User: The target is the TRAM domain of RimO, the ribosomal protein uS12 methylthiotransferase of Protochlamydia amoebophila.

Target: KKMIGKKIAVVVEGYHPETELLMIGRHTGQCPDIDGQVLINDGRKVKAFGEIYTVEITDVADYDLVGHVI

Starting antibody Fv: VH: QVQLVQSGGEVKKPGASVKVSCKASGYTDDGSYTSWVRQAPGQGLEWMGWIFDYIPHAKYAQKVQGRVSMTIDTHTSTANMELRSLRSDDTAVYYCAKSDLGIFTLSDEEDSYVWGQGTTVTVSS VL: DVVMTQSPLSLPVTLGQPASISCRSSQSLLNVLGKYLLSWFQQRPGQSPRRLIYKASNRASGVPDRFSGSGSGTDFTLKISRVEAEDVGVYYCMQDVKSSFTFGGGTKVEIK

A model of the two together, with the target as the first chain:
Amino acid sequence: KKMIGKKIAVVVEGYHPETELLMIGRHTGQCPDIDGQVLINDGRKVKAFGEIYTVEITDVADYDLVGHVI
Amino acid sequence: QVQLVQSGGEVKKPGASVKVSCKASGYTDDGSYTSWVRQAPGQGLEWMGWIFDYIPHAKYAQKVQGRVSMTIDTHTSTANMELRSLRSDDTAVYYCAKSDLGIFTLSDEEDSYVWGQGTTVTVSS
Amino acid sequence: DVVMTQSPLSLPVTLGQPASISCRSSQSLLNVLGKYLLSWFQQRPGQSPRRLIYKASNRASGVPDRFSGSGSGTDFTLKISRVEAEDVGVYYCMQDVKSSFTFGGGTKVEIK
């Protein structure tokens, strides 16, 4: 909620286990209020897993942040 | 806007392979998903699989698993679908489909689902 | 795989009258993002399919407002408020909540 609109650094780790049309990542340890995954609903700019991307947060799904790589 | 142009129709014998190509225009350098869908004469649409181009990963329908390979050449913006060990019931029109924004299912942005013109593959002895 | 069942299989309609097409899935189409991932496609005779509705109720760009989608869970409906001659064709629902997509069997709309 308060994170919506923020741009954070995320390590994009792989595809979501339930659907390969989502990617998942973890923020780089700077969000003590958020321990969940970052769900990537638009990974068009992701060229390799294990790399850091800037993600703009657009929503929250249960306990996870949702956003797209910019 | 994205336009998809597919390779021409083909006639094949049982046991052969076919390769259908799908060239996209209007690409950005963003990755995209390309789906392949076929339609046997007088039948409905059947999804065959999709491929994501920059981290090449493909998912295939169970009915064709083991006989299909999907690739994409990002240099030429061309997706390819190869179906091997052809049978008469593989006779169909084969379509490629792609989002005009590169991601077609879960993005926050609206996209159009763009389809190629179809490629007729006839498998007969 | 998620099984998609459409009804009716054939739908003769009178010009100017409404039409309603049902699609039922074997499991919920709600995804981890809280969206119903159900699309409707139209295939006019001799043409490639085109998408009419995405995420159950959103009309795709360029689709006339006489088309609307509704539904939740496992039950979804496509409605045409006033059928026109150009609406003849076969309509398919498709789920993409799983990365293995499935289509319904299709509903043929024709003018009687």

Where is the site?

Model: It spans strand residues such as Y15, M23 and D59, and loop residues including E18 to L22 and N41 to R44. H: and L: mark the antibody's heavy and light chains, numbered sequentially; target residues have no prefix. All structures and outcomes here are computed, with none checked by experiment.

User: What does the first step, H:F52L, do?

Model: H:F52, in CDR-H2, only grazes Y15 and M23. With leucine, predicted affinity rises sharply, making this the running best. The leucine itself only brushes Y15, E20 and L21, but the pose shifts: H:D29 and H:F104 gain backbone hydrogen bonds to R44 and N41, and H:L101 meets L21, while H:I55 leaves V46, K47 and F49. Removing the ring probably lets the loops settle better.

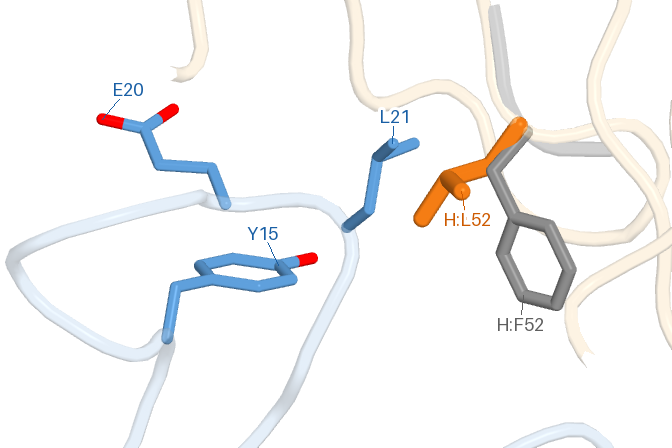
H:F52L near Y15, E20 and L21, with the old side chain gray and overlaid on the new pose, the new one orange and target residues blue. Dashes in these pictures mark polar contacts in a single prediction; the text follows the consensus of the predictions, so the two can differ.

User: And H:F104L with L:V32F?

Model: H:F104, in CDR-H3, lies against T19, L21 and L22 and bonds to N41. L:V32, in CDR-L1, contacts H16 and L39 and bonds to E18. Predicted affinity holds steady, so neither is kept. The leucine loses T19 and N41, while the new ring adds packing on E18 and L22; these changes may cancel.

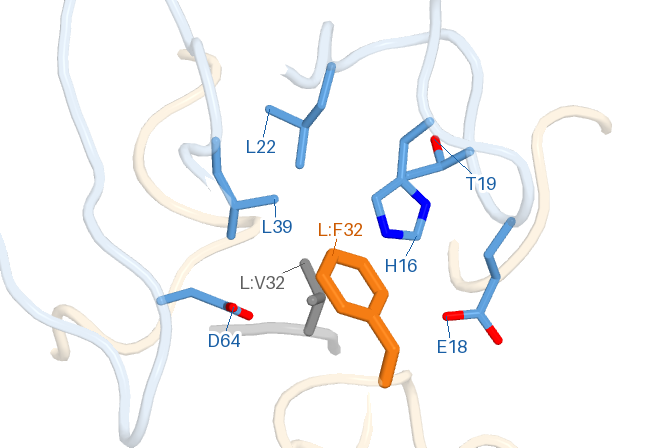
L:V32F among H16, E18, L22 and L39.

User: What about H:I55F?

Model: In the running best, this CDR-H2 isoleucine just skims Y15. The substitution leaves predicted affinity about level and is dropped. Phenylalanine reaches Y15, M23, V46 and F49, but L:S99 loses a backbone hydrogen bond with E18, perhaps offsetting the extra hydrophobic contact.

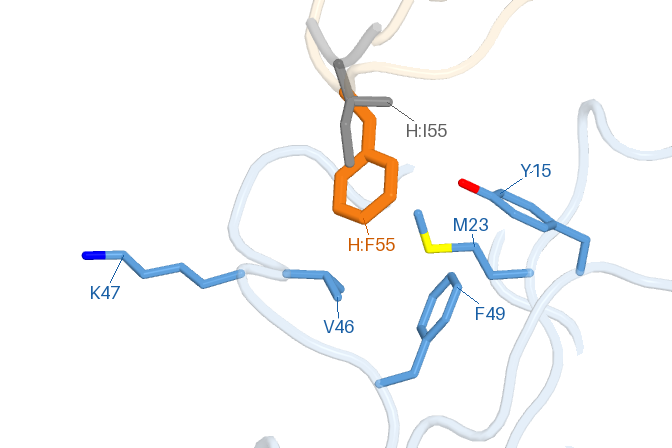
H:I55F beside Y15, M23, V46 and F49.

User: Suppose H:I55H comes with H:L106S?

Model: H:I55 has only that faint Y15 contact, and H:L106, in CDR-H3, rests on D59, V60 and A61. Predicted affinity rises, and both join the running best. Histidine hydrogen-bonds to Y15 and touches M23, while serine makes backbone and side-chain hydrogen bonds to D59. A hydroxyl plausibly suits that carboxylate better than leucine does, though this step cannot apportion credit.

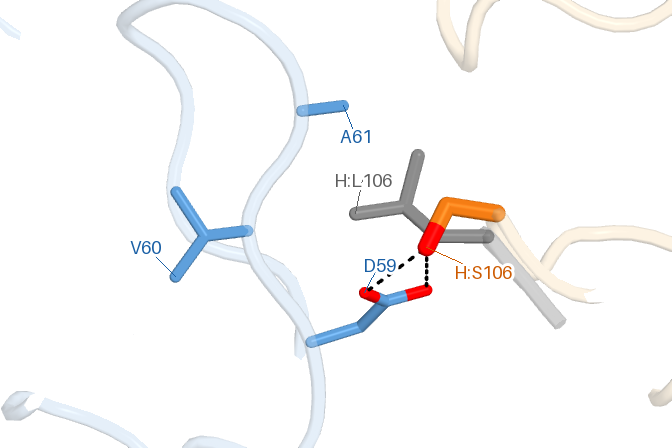
H:L106S next to D59, V60 and A61.

User: How do H:Y33V and H:F104H fare?

Model: H:Y33, in CDR-H1, contacts L21, as does H:F104, which also meets T19, L22 and N41. Together they make predicted affinity fall and are discarded. Both still reach L21, but histidine loses T19, and L:V32 loses its backbone bond to E18. Smaller or more polar side chains may cover this hydrophobic patch less well; either could be responsible.

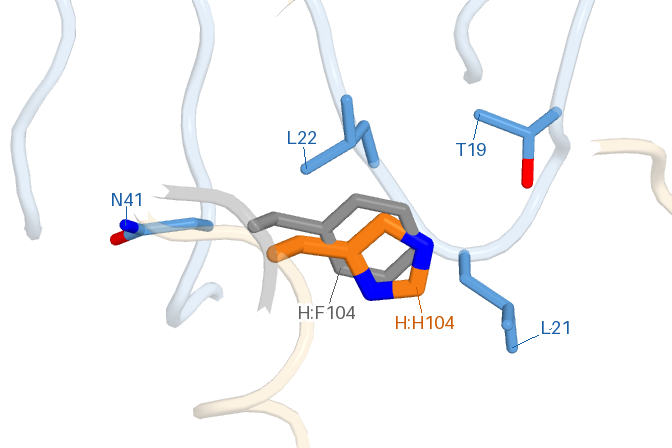
H:F104H with T19, L21, L22 and N41.

User: What happens with H:G31A and H:D53P?

Model: H:G31, in CDR-H1, is marginally in touch with D42 and R44, and H:D53, in CDR-H2, has no lasting target contact. The pair brings a rise in predicted affinity and becomes part of the running best. Alanine nestles against D42 and R44. Proline stays off the target, but its neighbors H:Y54 and H:H55 gain M23 and F49, respectively, while some polar links to E18 and E20 disappear. Both substitutions restrict backbone motion and may steady their loops, though their effects are not separated.

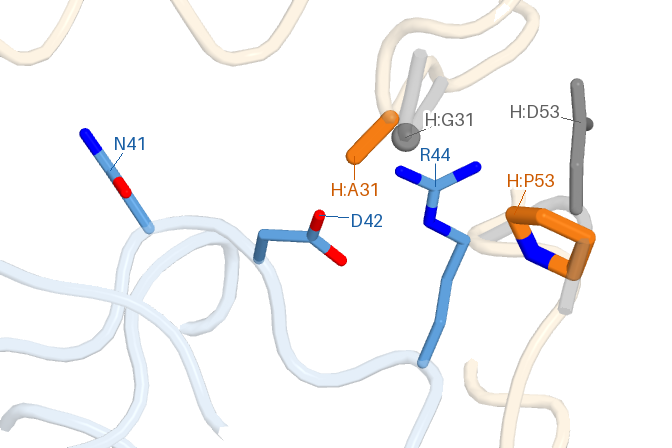
H:G31A and H:D53P, with N41, D42 and R44.

User: And H:A58T plus L:V97A?

Model: H:A58, in CDR-H2, makes no regular target contact; L:V97, in CDR-L3, leans on E18. There is no clear change in predicted affinity, so the running best stands. Threonine also stays clear, and alanine only grazes E18 and T19. L:S99 regains its backbone bond with E18, possibly compensating.

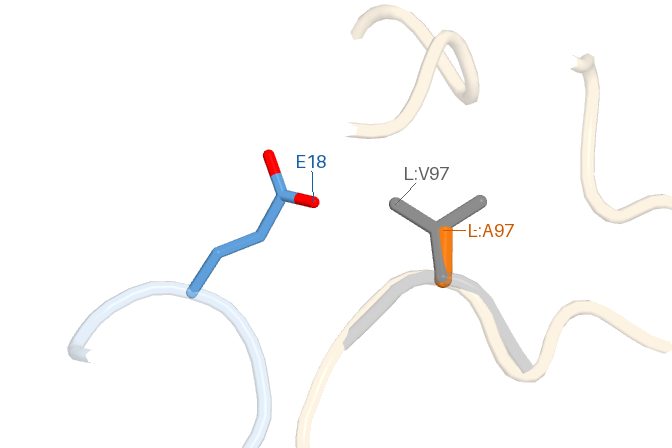
L:V97A beside E18.

User: What does L:F101N do?

Model: This CDR-L3 phenylalanine sits against L21. Predicted affinity falls without it, so it stays. Asparagine finds no stable contact, and L:V32's bond and L:V97's packing with E18 go too. The ring probably both buries L21 and supports the nearby light-chain contacts, which a short polar side chain cannot do.

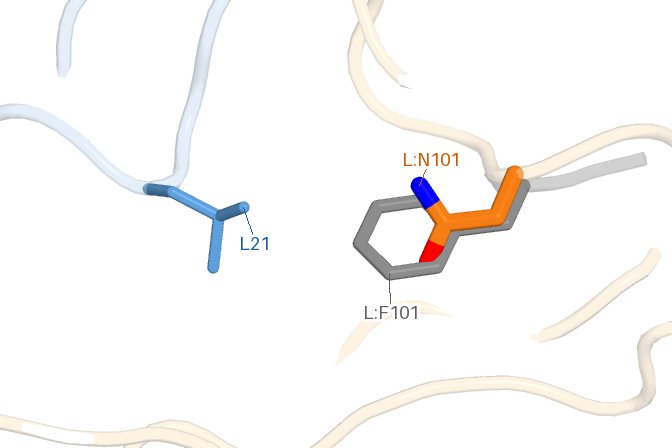
L:F101N near L21.

User: What about H:G102K?

Model: H:G102, in CDR-H3, has no consistent contact with the target. Predicted affinity is essentially unchanged, and glycine remains. Lysine finds no partner either, which likely explains the indifference, although H:K59 gains a salt bridge to E20.

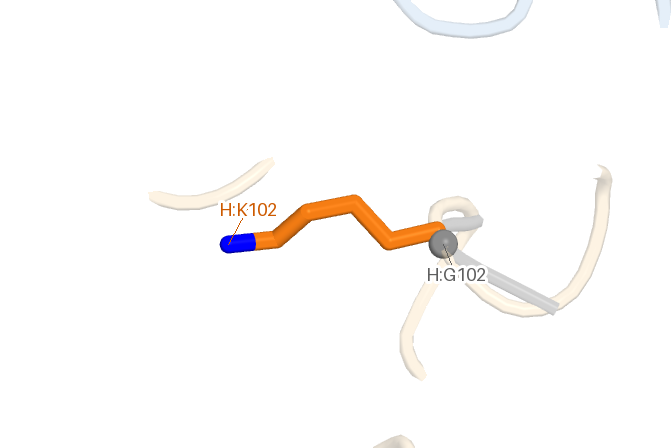
H:G102K, with no target residue close enough to draw.

User: And H:H55R?

Model: H:H55 now contacts M23 and F49 and hydrogen-bonds to the V46 backbone. Arginine leaves predicted affinity much the same and is not adopted. It merely brushes Y15, V46, K47 and F49, so histidine's particular contacts seem dispensable.

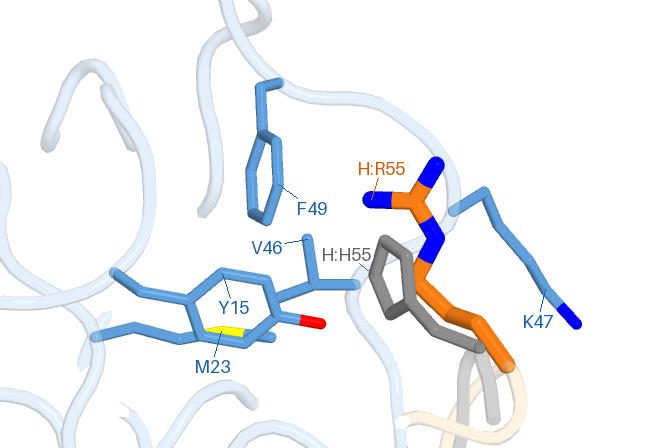
H:H55R near Y15, M23, V46, K47 and F49.

User: How does H:D29E go?

Model: H:D29, in CDR-H1, makes a backbone hydrogen bond to R44. Predicted affinity neither rises nor falls appreciably, so aspartate stays. Glutamate keeps the bond and the charge, and its extra length apparently adds nothing.

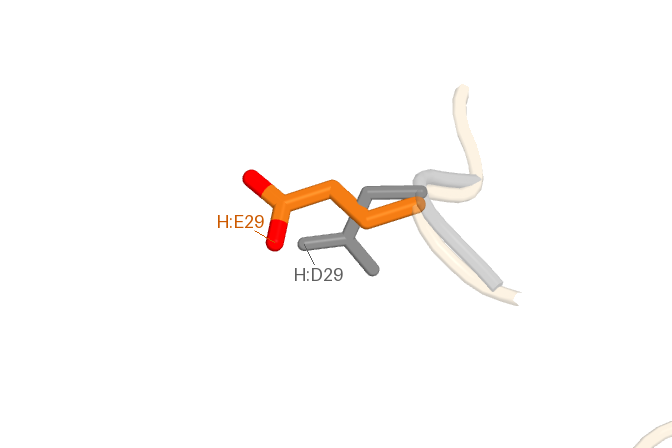
H:D29E, with no target residue near enough to show.

User: What of L:K98F?

Model: L:K98, in CDR-L3, has only glancing contact with E18 and T19. Again predicted affinity is level, and the running best stands. The ring settles against E18, and H:K59 pairs with E20, but an aromatic face probably gains little from a charged surface.

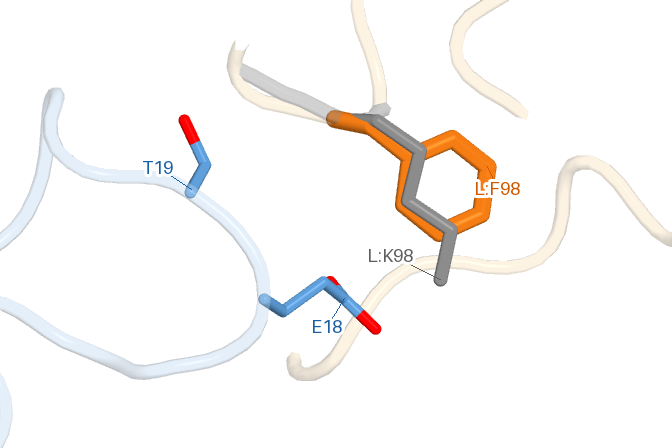
L:K98F beside E18 and T19.

User: And H:S106W?

Model: Serine holds D59 through backbone and side-chain hydrogen bonds. With tryptophan, predicted affinity falls, so serine is retained. The large ring covers D59, V60, A61 and V66, but only the backbone bond survives, and L:V97 leaves E18. Taken with the earlier leucine, this suggests that a small hydrogen-bond donor is worth more here than hydrophobic bulk.

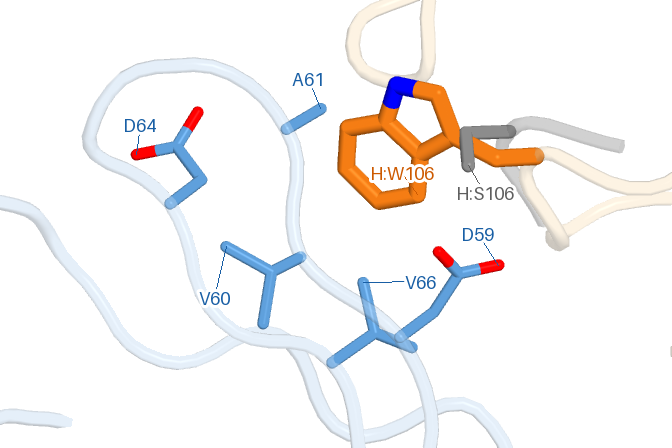
H:S106W with D59, V60, A61 and V66.

User: What if H:H55F accompanies L:V97A?

Model: H:H55 engages M23, F49 and the V46 backbone, and L:V97 touches E18. The result is about the same predicted affinity, and neither is carried forward. Phenylalanine trades the hydrogen bond for broader packing that adds Y15, V46 and K47, while alanine again pulls back from E18. Position H:55 looks tolerant, hinting that serine drove the earlier joint gain.

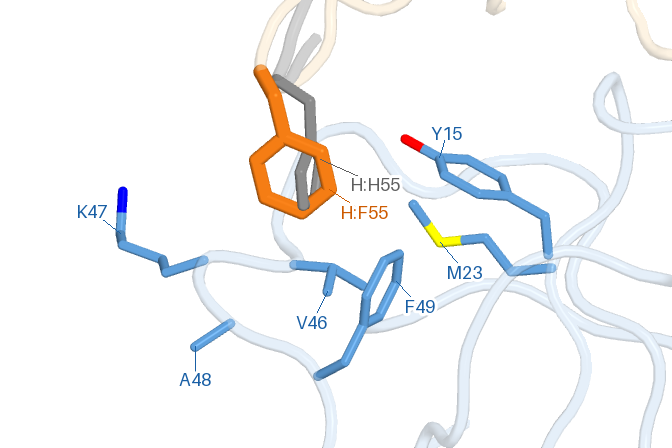
H:H55F among Y15, M23, V46, K47 and F49.

User: How about H:K59T with L:V97L?

Model: H:K59, in CDR-H2, only skims E20 in the running best, and L:V97 rests on E18. Predicted affinity falls, and both are set aside. Threonine hydrogen-bonds to E20, but leucine leaves E18 and just grazes T19. L:V32 loses H16 and its E18 bond, and L:L33 loses L39. The larger leucine may displace CDR-L1, though removing a positive charge near E20 could also contribute.

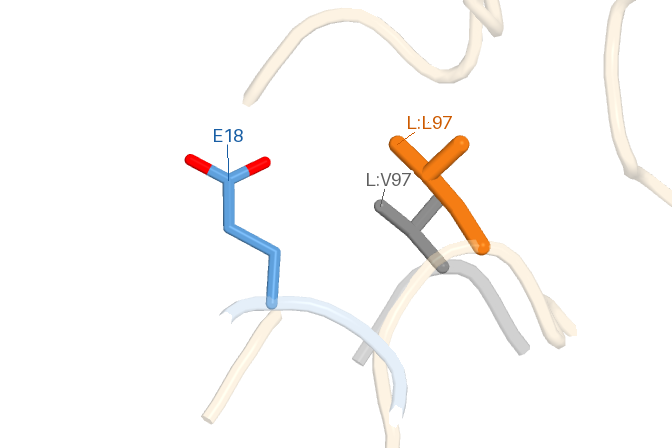
L:V97L near E18.

User: Which design is best overall?

Model: The one carrying H:G31A, H:F52L, H:D53P, H:I55H and H:L106S. Its predicted affinity is far above the start's, with moderate confidence in the modelled interface.

Final Fv: VH: QVQLVQSGGEVKKPGASVKVSCKASGYTDDASYTSWVRQAPGQGLEWMGWILPYHPHAKYAQKVQGRVSMTIDTHTSTANMELRSLRSDDTAVYYCAKSDLGIFTSSDEEDSYVWGQGTTVTVSS VL: DVVMTQSPLSLPVTLGQPASISCRSSQSLLNVLGKYLLSWFQQRPGQSPRRLIYKASNRASGVPDRFSGSGSGTDFTLKISRVEAEDVGVYYCMQDVKSSFTFGGGTKVEIK

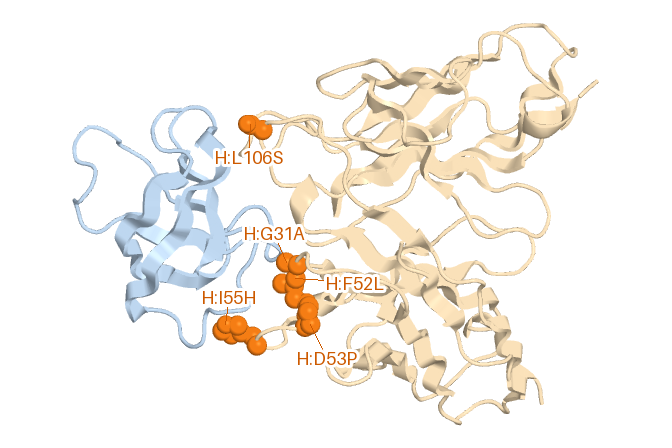
The final complex, with the target pale blue, the binder pale orange and side chains that differ from the start as orange spheres.

User: So what does this target want from a binder?

Model: The predictions favor hydrophobic cover around L21, supplied by H:Y33, H:W50, H:L52, H:L101, H:F104 and L:F101, with leucine preferred over phenylalanine at H:52. They favor a small hydrogen-bond donor at H:106 facing D59 and, as a pair, alanine at H:31 against D42 and R44 with proline at H:53. Backbone hydrogen bonds to R44, N41 and E18 surround this core; losing the one from L:V32 accompanies most of the predicted falls. H:55 accepts varied side chains, and the substitutions at H:29, H:102 and L:98 offer no predicted gain.

The models argue against a short polar residue at L:101, hydrophobic bulk at H:106, replacing the rings of H:Y33 and H:F104 with smaller or more polar groups together, and combining H:K59T with L:V97L. More contact alone does not reliably raise predicted affinity.